# Reshaping a nanobody against a KaiB domain protein

The target was a KaiB domain-containing protein from an Acidobacteriota bacterium, possibly one domain of a longer chain. The site spanned a strand, the loops near it and a neighboring helix, offering exposed backbone, nonpolar patches and charges of both signs.

Target sequence: MLLRRILRLVHPRPAVGKTRIELVLYVSAASSHTATARRNCEALLARFDQRRVRFEVCDISRHPDRAESDGICFTPVLMKKRPLPRAYVIGDLSNTAALMDLLVSCGVDPLR

Starting nanobody: DVQLVESGGGLVNPGGSLRLSCAASGRISSDDDFGWFRQAPGKEREFVVAISGEGAIQDAVSLEGRFTISRDNAKNTVYLQINSLRPEDTAVYYCASAERLRMSYYPDEGSYRYWGQGTLVTVSS

Here is the predicted structure of the unmutated complex.
Amino acid sequence: MLLRRILRLVHPRPAVGKTRIELVLYVSAASSHTATARRNCEALLARFDQRRVRFEVCDISRHPDRAESDGICFTPVLMKKRPLPRAYVIGDLSNTAALMDLLVSCGVDPLR
Amino acid sequence: DVQLVESGGGLVNPGGSLRLSCAASGRISSDDDFGWFRQAPGKEREFVVAISGEGAIQDAVSLEGRFTISRDNAKNTVYLQINSLRPEDTAVYYCASAERLRMSYYPDEGSYRYWGQGTLVTVSS
């Protein structure tokens, strides 16, 4: 029916095995929470298929131009850059509920 | 019914910063999602930024990260920090809320149940 075709065009299902979420953890040497945020993020992401998630750490003290272009006003910040729209979580990720909801909402389920 | 009341608007110079508040009449919890919208004179209301009950934030990419939302559930208040203000940021700013709103609907003003009356921000030219 036409409505189902329109809904598929507006809310397409991700392609199996090719959809990749792009995450950047922004940190700085001035933040005392950097090690905690990195550890928590890596522990949580290990529960997911690594082929579905691209993850990097960006130290804004070493890459100030990148922090400016991405609009980073706080560290640590975990940002999902892709798929659009972007979304982010501020803090050391000790409460993982927001990150989990973000990943599942993008069609990436935990391996367990 | 929940009432939302914005405050903190006013006249500011370009390049300045401003913090808006949104006070809720009832308790806010992890079930409550909040968004900020704005309406410039003669334009349609547009999405600015939203925060989930768990703290995930989604903003409008066109605003270049100049708008930051936060929430203080203990004070039943949501905040909008506006930095690097420009004349085109002149608008009435509205706070809105909904329960358990999916992030894909954050830009959709029709998905929010409760709305404040707005607070005017004017950036001088």

Residues are numbered sequentially along each chain, not by an antibody scheme. All structures and effects were computed by modelling and comparing interfaces, and none was measured. Each candidate was built on the best design so far, called the template, and compared with it. Changes always refer to the nanobody.

## Candidate 1: E54Y, G55L and I57K

With E54Y, G55L and I57K in CDR2, the model found the nanobody less likely to bind. E54 had rested on target A97 and A98, and G55 had grazed the site. I57 had made a backbone hydrogen bond with target Y88 while packing against Y88 and I90. The candidate had no reliable pose, so any cause is inferred: added bulk, or a charge on a nonpolar patch, may have interfered.

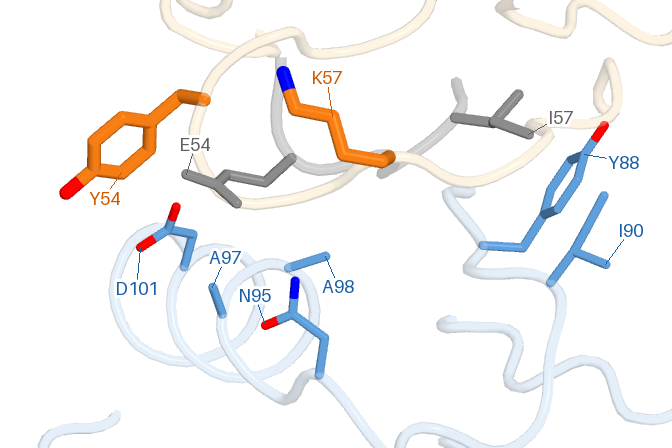
E54Y and I57K are laid onto the earlier pose near target Y88, I90, A97 and A98, with old side chains gray, new ones orange and target residues blue. Here and below, any dashes link polar atoms that lie close in one sampled model; a bond that most other predictions lack is treated as absent in the text.

## Candidate 2: E54I, I57L, D59Y and Y105R

E54I, I57L and D59Y in CDR2, with Y105R in CDR3, made predicted binding far less likely. Tyrosine could not reproduce the salt bridge from D59 to target R86, and leucine reshaped the side chain lying on target Y88 and I90. Y105 had made no lasting contact. With no convincing placement, the four effects could not be separated.

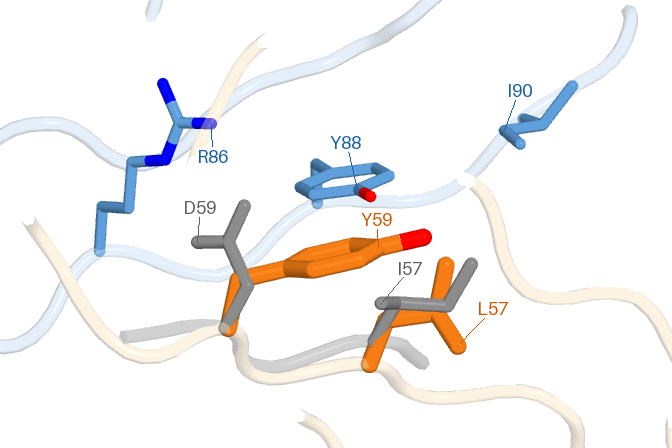
I57L and D59Y are overlaid on the earlier pose beside target R86, Y88 and I90.

## Candidate 3: S52T, A56L and Q58N

S52T, A56L and Q58N left the modelled likelihood of binding about the same. Where A56 had hardly reached the target, leucine lay against its A87, Y88 and L102. N58 traded glutamine's contact with target P85 for a hydrogen bond to the backbone of target R86, and position 52 stayed unengaged. However, the nanobody's E54 now sat near target D101, and repulsion between the two acids may have offset the gains. The template stayed.

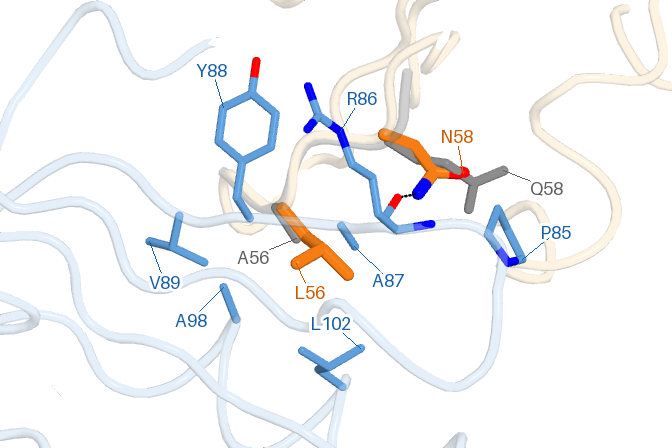
A56L and Q58N are shown with target P85, R86, A87, Y88 and L102.

## Candidate 4: A56L, Q58N, R102P and M103L

Combining A56L and Q58N with R102P and M103L gave a design more likely to bind, by the model. In a shifted pose, L56 packed against target A87 and L102, and N58 again bonded to the target's R86 backbone. L103 lay on target P85 and A87, whereas methionine had touched target L102. Position 102 of the nanobody made no steady contact before or after. The two leucines plausibly covered the nonpolar surface better, though neither was tested alone. This became the template.

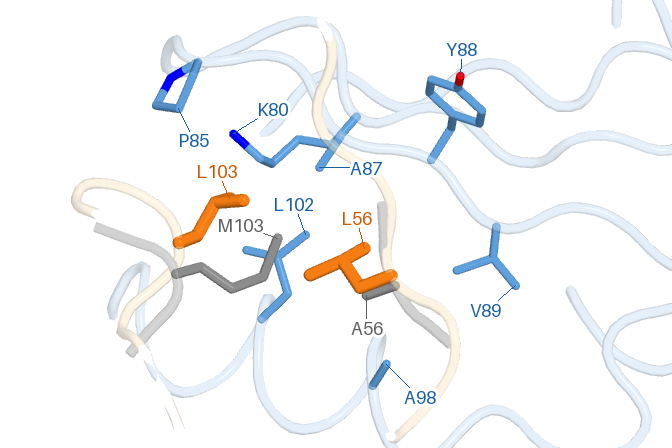
M103L and A56L appear beside target P85, A87 and L102.

## Candidate 5: E54G, P107L and S111A

The model judged the candidate with E54G, P107L and S111A much less likely to bind. Glycine removed the side chain that had touched target A98, while the two CDR3 positions had held no steady contacts. Losing a proline and gaining a glycine may have loosened the loops, but no dependable pose emerged to support that idea.

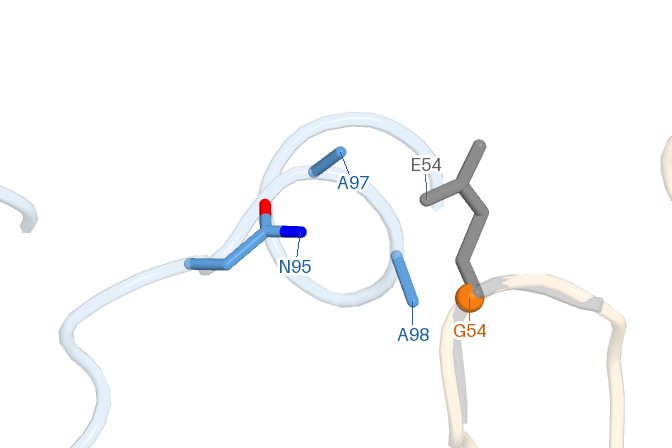
E54G is placed on the earlier pose near target N95, A97 and A98.

## Candidate 6: I57V

I57V alone sharply lowered the predicted chance of binding. Valine kept the backbone hydrogen bond and the packing with target Y88, but lost isoleucine's contact with target I90. The side chains differ by one carbon, so the likely lesson was that this position needed enough reach to cover both residues.

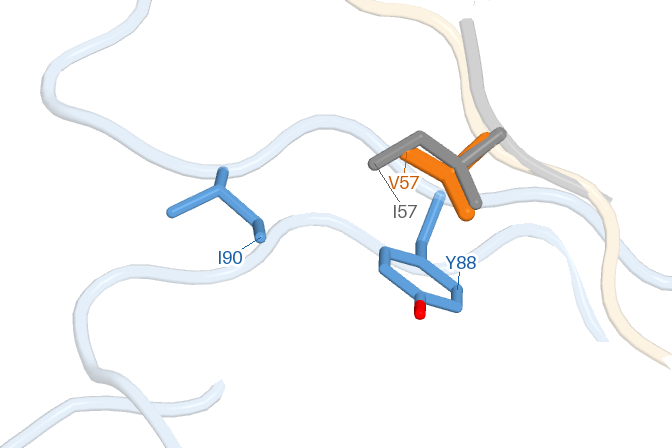
I57V is shown against target Y88 and I90.

## Candidate 7: I28T, F34Y and P107L

Binding looked far less likely in the model after I28T and F34Y in CDR1 and P107L in CDR3. Neither CDR1 position engaged the target before or after. L107 gained a contact with target P85, but the pose shifted and the nanobody's L103 left target P85 and A87. The new contact apparently did not make up for the rearrangement.

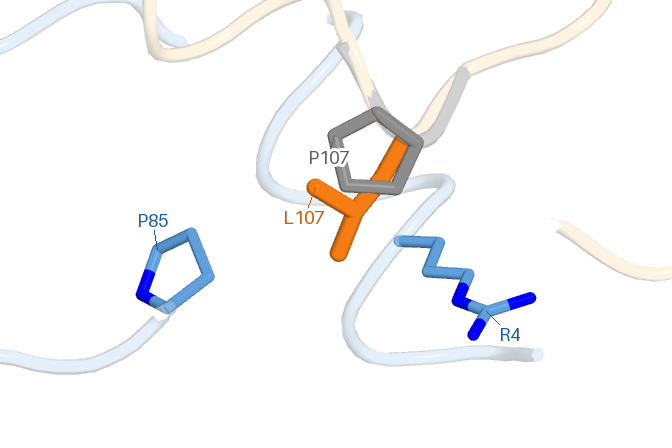
P107L is shown near target R4 and P85, with the old binder laid onto the new pose.

## Candidate 8: G55R, L56W and D59Y

G55R, L56W and D59Y produced a candidate the model considered far less likely to bind. G55 had skimmed target Y88 and V89, and L56 had fitted against target A87 and L102, so two very large side chains may have crowded the strand. D59Y also removed the charge paired with target R86. No pose was trustworthy enough to distinguish these explanations.

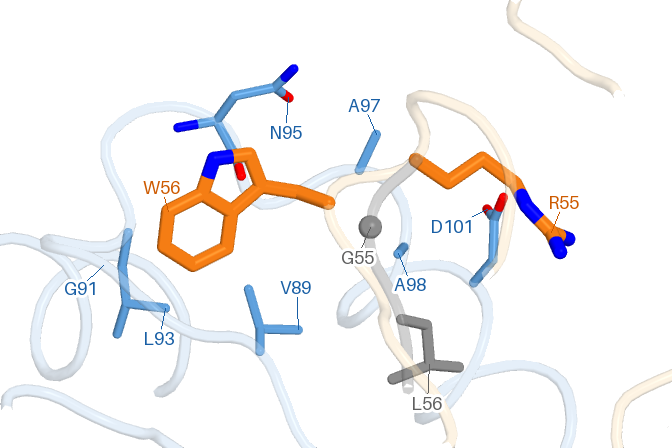
L56W and G55R are superimposed on the earlier pose near target V89, N95, A98 and D101.

## Candidate 9: L56T, N58Y and D59F

Predicted binding became much less likely with L56T, N58Y and D59F. Threonine offered less nonpolar surface to target A87 and L102. Aromatic rings replaced both polar partners of target R86: N58, which had bonded to its backbone, and D59, which had paired with its charge. These were plausible losses, although the model could not settle on a placement.

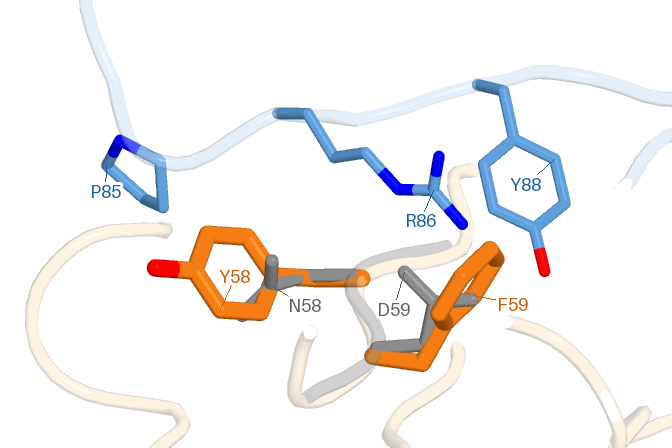
D59F and N58Y are laid onto the earlier pose beside target P85, R86 and Y88.

## Candidate 10: G55R, L56W, I57P and L103T

Together, G55R, L56W, I57P and L103T left the nanobody far less likely to bind in the model, and its position was uncertain. Besides the added bulk at 55 and 56, proline removed the backbone NH at 57, which could disrupt pairing with target Y88. Threonine also shortened the side chain that had covered target P85 and A87.

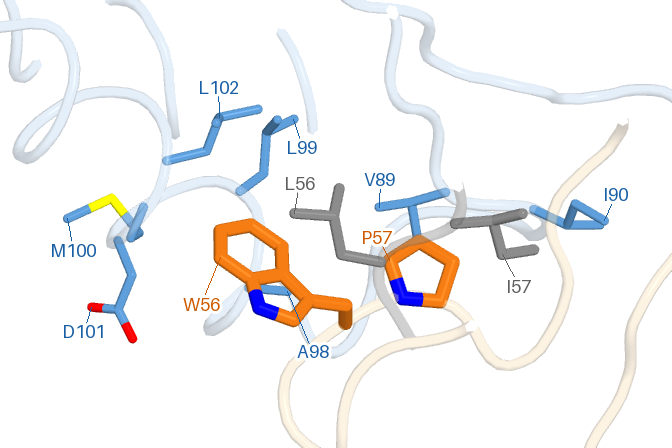
L56W and I57P are overlaid on the earlier pose near target V89, I90, A98 and L102.

## Candidate 11: I28T, E54G and Y106R

I28T, E54G and Y106R raised the modelled likelihood of binding. Position 28 stayed out of contact. G54 gave up packing on target A98 and made a backbone hydrogen bond to target N95, while R106 formed a salt bridge with target D101, which tyrosine had not engaged. The nanobody's S52 and L56 also reached D101, although its N58 exchanged the bond to target R86 for packing on target A87.

Removing an acid and adding a base probably suited the area around target D101. I28T and E54G had each appeared in a poorer candidate, so their company evidently mattered. All three changes were carried forward.

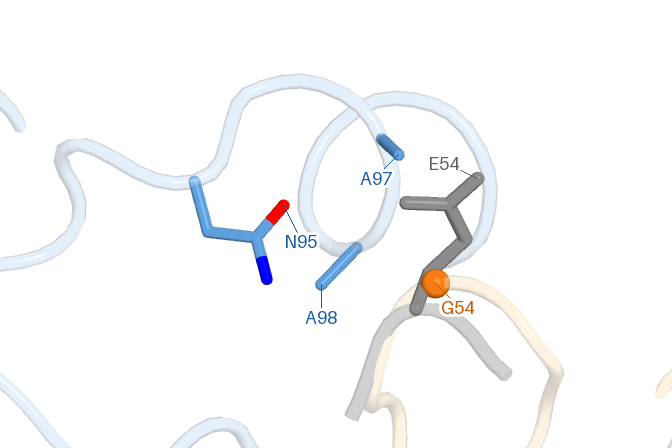
E54G is shown with target N95, A97 and A98.

## Candidate 12: L56F, L103M and R106G

By the model, L56F, L103M and R106G made binding far less likely. The nanobody moved to a different surface, with F56 on target L45, Q50, V53 and F55, and M103 on target T34 and D59. The original leucine contacts were gone, as was the salt bridge from 106. Phenylalanine may have fitted poorly in leucine's niche, but it was not tested alone.

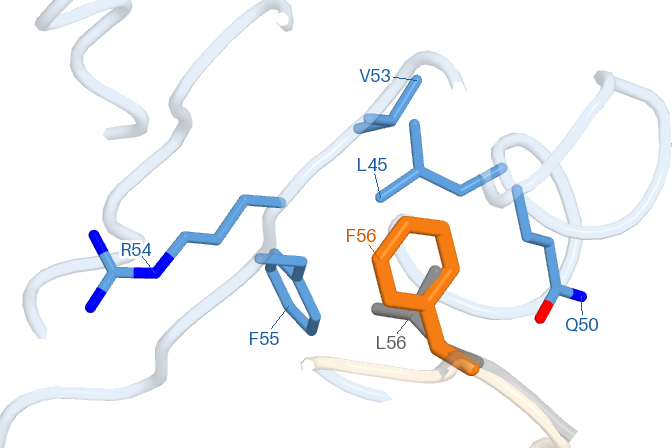
L56F appears among target L45, Q50, V53 and F55, with the old binder laid onto the new pose.

## Candidate 13: L56A, N58Q, L103M and R106W

L56A, N58Q, L103M and R106W brought a steep fall in the predicted likelihood of binding. Alanine touched only target A98, where leucine had covered target A87, Y88, D101 and L102. Q58 moved to target P85, M103 kept contact with target A87 and S105, and W106 offered nothing in place of the salt bridge. Thinner packing at 56 was a plausible contributor.

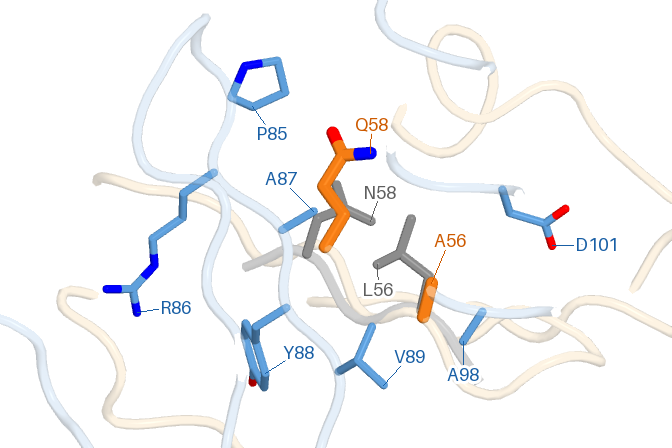
L56A and N58Q are shown near target P85, A87, Y88, A98 and D101.

## Candidate 14: G54P, S104D and P107L

With G54P, S104D and P107L, the nanobody was more likely to bind according to the model. P54 packed against target A97 and D101 in place of glycine's hydrogen bond, and may have stiffened CDR2. D104 only brushed target R8 and P85. L107 settled on target P85 as L103 withdrew from it and from target A87, and N58 regained its bond to the target's R86 backbone. P107L had featured in two poorer candidates, so its value seemed to depend on context. This set became the template.

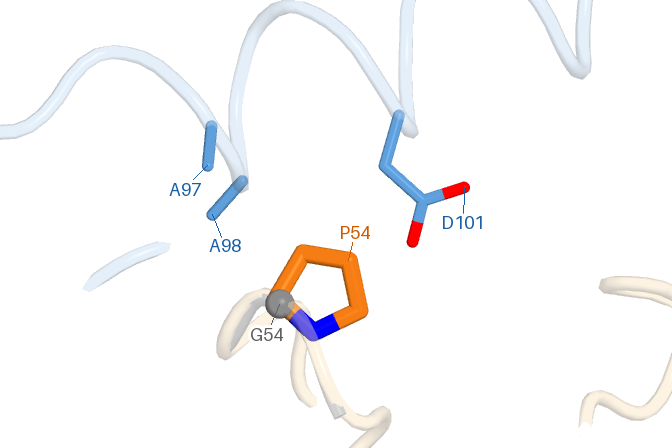
G54P is shown by target A97, A98 and D101, with the old binder laid onto the new pose.

## Candidate 15: D59L

The single change D59L made the design far less likely to bind, by the model. Aspartate had formed a salt bridge with target R86 and packed on target Y88, but leucine scarcely met either. The nanobody's E64 paired with R86 instead without rescuing the result, which suggested that the location of the acid mattered.

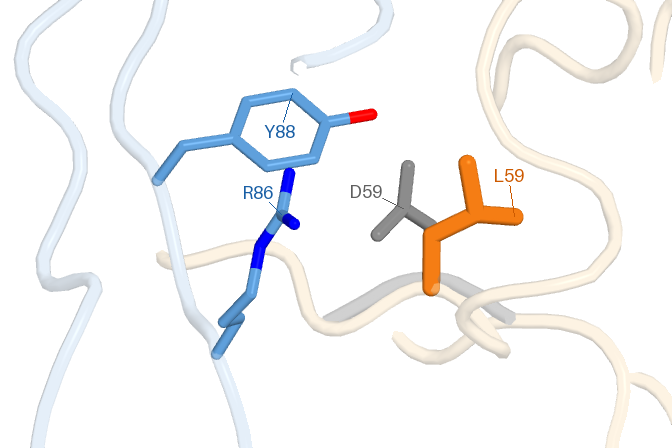
D59L is shown beside target R86 and Y88.

## Candidate 16: L56F, I57L, D108E and S111D

The model rated binding much less likely for L56F, I57L, D108E and S111D. The CDR3 positions had only grazed target R5, whereas L56 and I57 had packed closely along the target strand. Altered shapes in CDR2 were therefore the likelier cause, though no reliable pose was available to check.

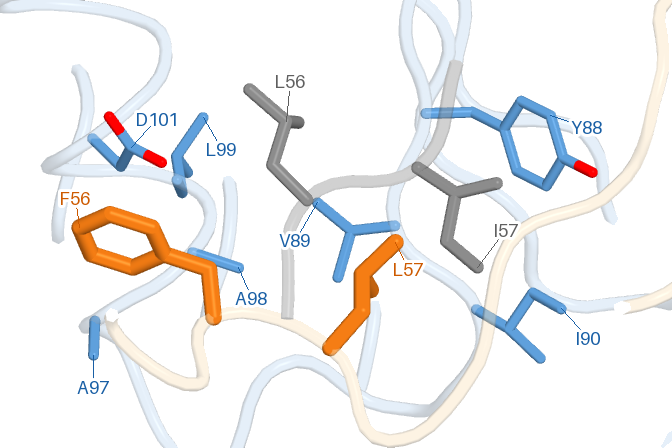
L56F and I57L are placed on the earlier pose near target Y88, I90, A98 and D101.

## Candidate 17: Y105K

Y105K on its own made the nanobody more likely to bind in the model. Tyrosine had lightly touched target R5 and R8, and lysine made no steady contact. The contacts did not explain the gain, although an indirect effect on CDR3 was possible. The change was kept.

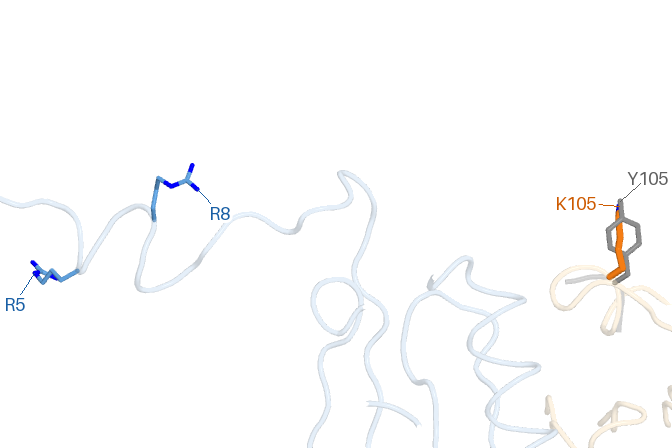
Y105K is shown near target R5 and R8.

## Candidate 18: L103I and R106G

Predicted binding became more likely with L103I and R106G. Leucine had touched only target S105, while isoleucine packed along the helix at target D101, V104 and S105. G106 lost the salt bridge to target D101, but the nanobody's R100 took it over. Its P54 also gained a backbone hydrogen bond to target N95, while L56 and D59 stopped packing on target Y88. Broader helix contact with the charge pair preserved may explain the result, and both changes entered the template.

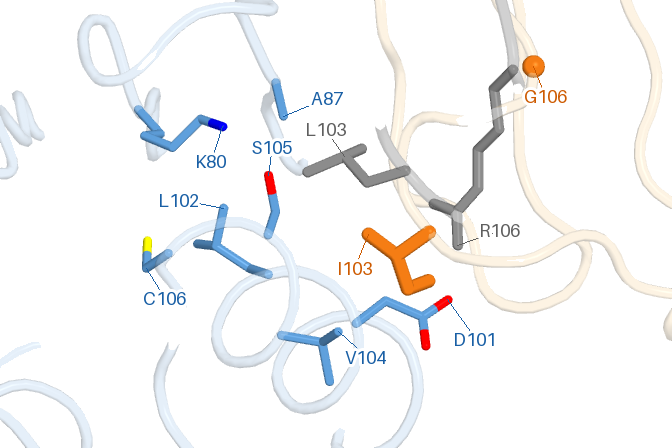
L103I and R106G appear with target D101, L102, V104 and S105.

## Candidate 19: D59L

On this template, D59L left the nanobody far less likely to bind, by the model. It removed the salt bridge to target R86, and no credible pose remained. Even with CDR3 remodelled, the interface appeared to depend on that aspartate.

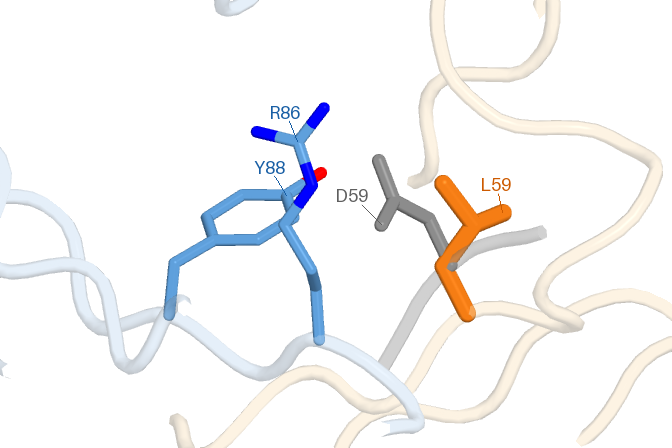
D59L is shown with target R86 and Y88.

## The resulting design

Candidate 18 was the best overall, with a confidently modelled interface and a far greater predicted likelihood of binding than the start. It carried I28T, E54P, A56L, Q58N, R102P, M103I, S104D, Y105K, Y106G and P107L.

Final sequence: DVQLVESGGGLVNPGGSLRLSCAASGRTSSDDDFGWFRQAPGKEREFVVAISGPGLINDAVSLEGRFTISRDNAKNTVYLQINSLRPEDTAVYYCASAERLPIDKGLDEGSYRYWGQGTLVTVSS

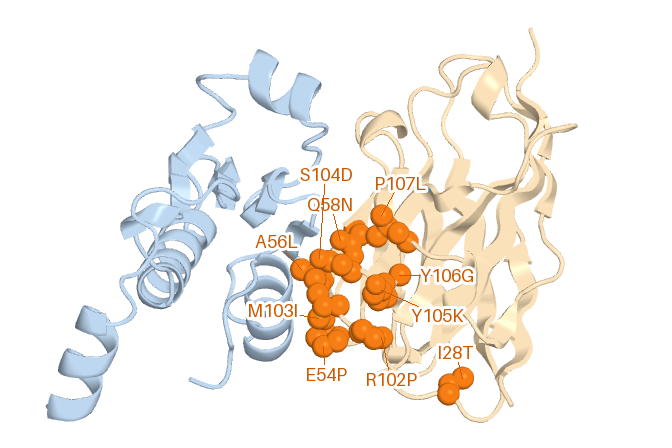
The whole final complex shows the target in pale blue, the binder in pale orange and side chains that differ from the start as orange spheres.

## What this target wants from a binder

The predictions favored a CDR2 paired with the target strand. Single changes gave the firmest evidence: isoleucine at 57 to cover target Y88 and I90, and aspartate at 59 to meet target R86. Combined changes supported leucine at 56 against target A87 and L102, asparagine at 58 for the target's R86 backbone, and a compact, uncharged residue at 54 near the helix.

Around this core, the best model met target D101 with S52 and R100, laid I103 on the helix, paired D104 with target K80 and set L107 on target P85. The framework residues V61 and T68 rested on target R86 and F74, respectively. Lysine was favored over tyrosine at 105 for reasons that remained unclear.

The predictions argued against shortening 57 or removing the charge at 59. Less directly, they disfavored bulky residues at 55, aromatic or small ones at 56, and an acid close to target D101.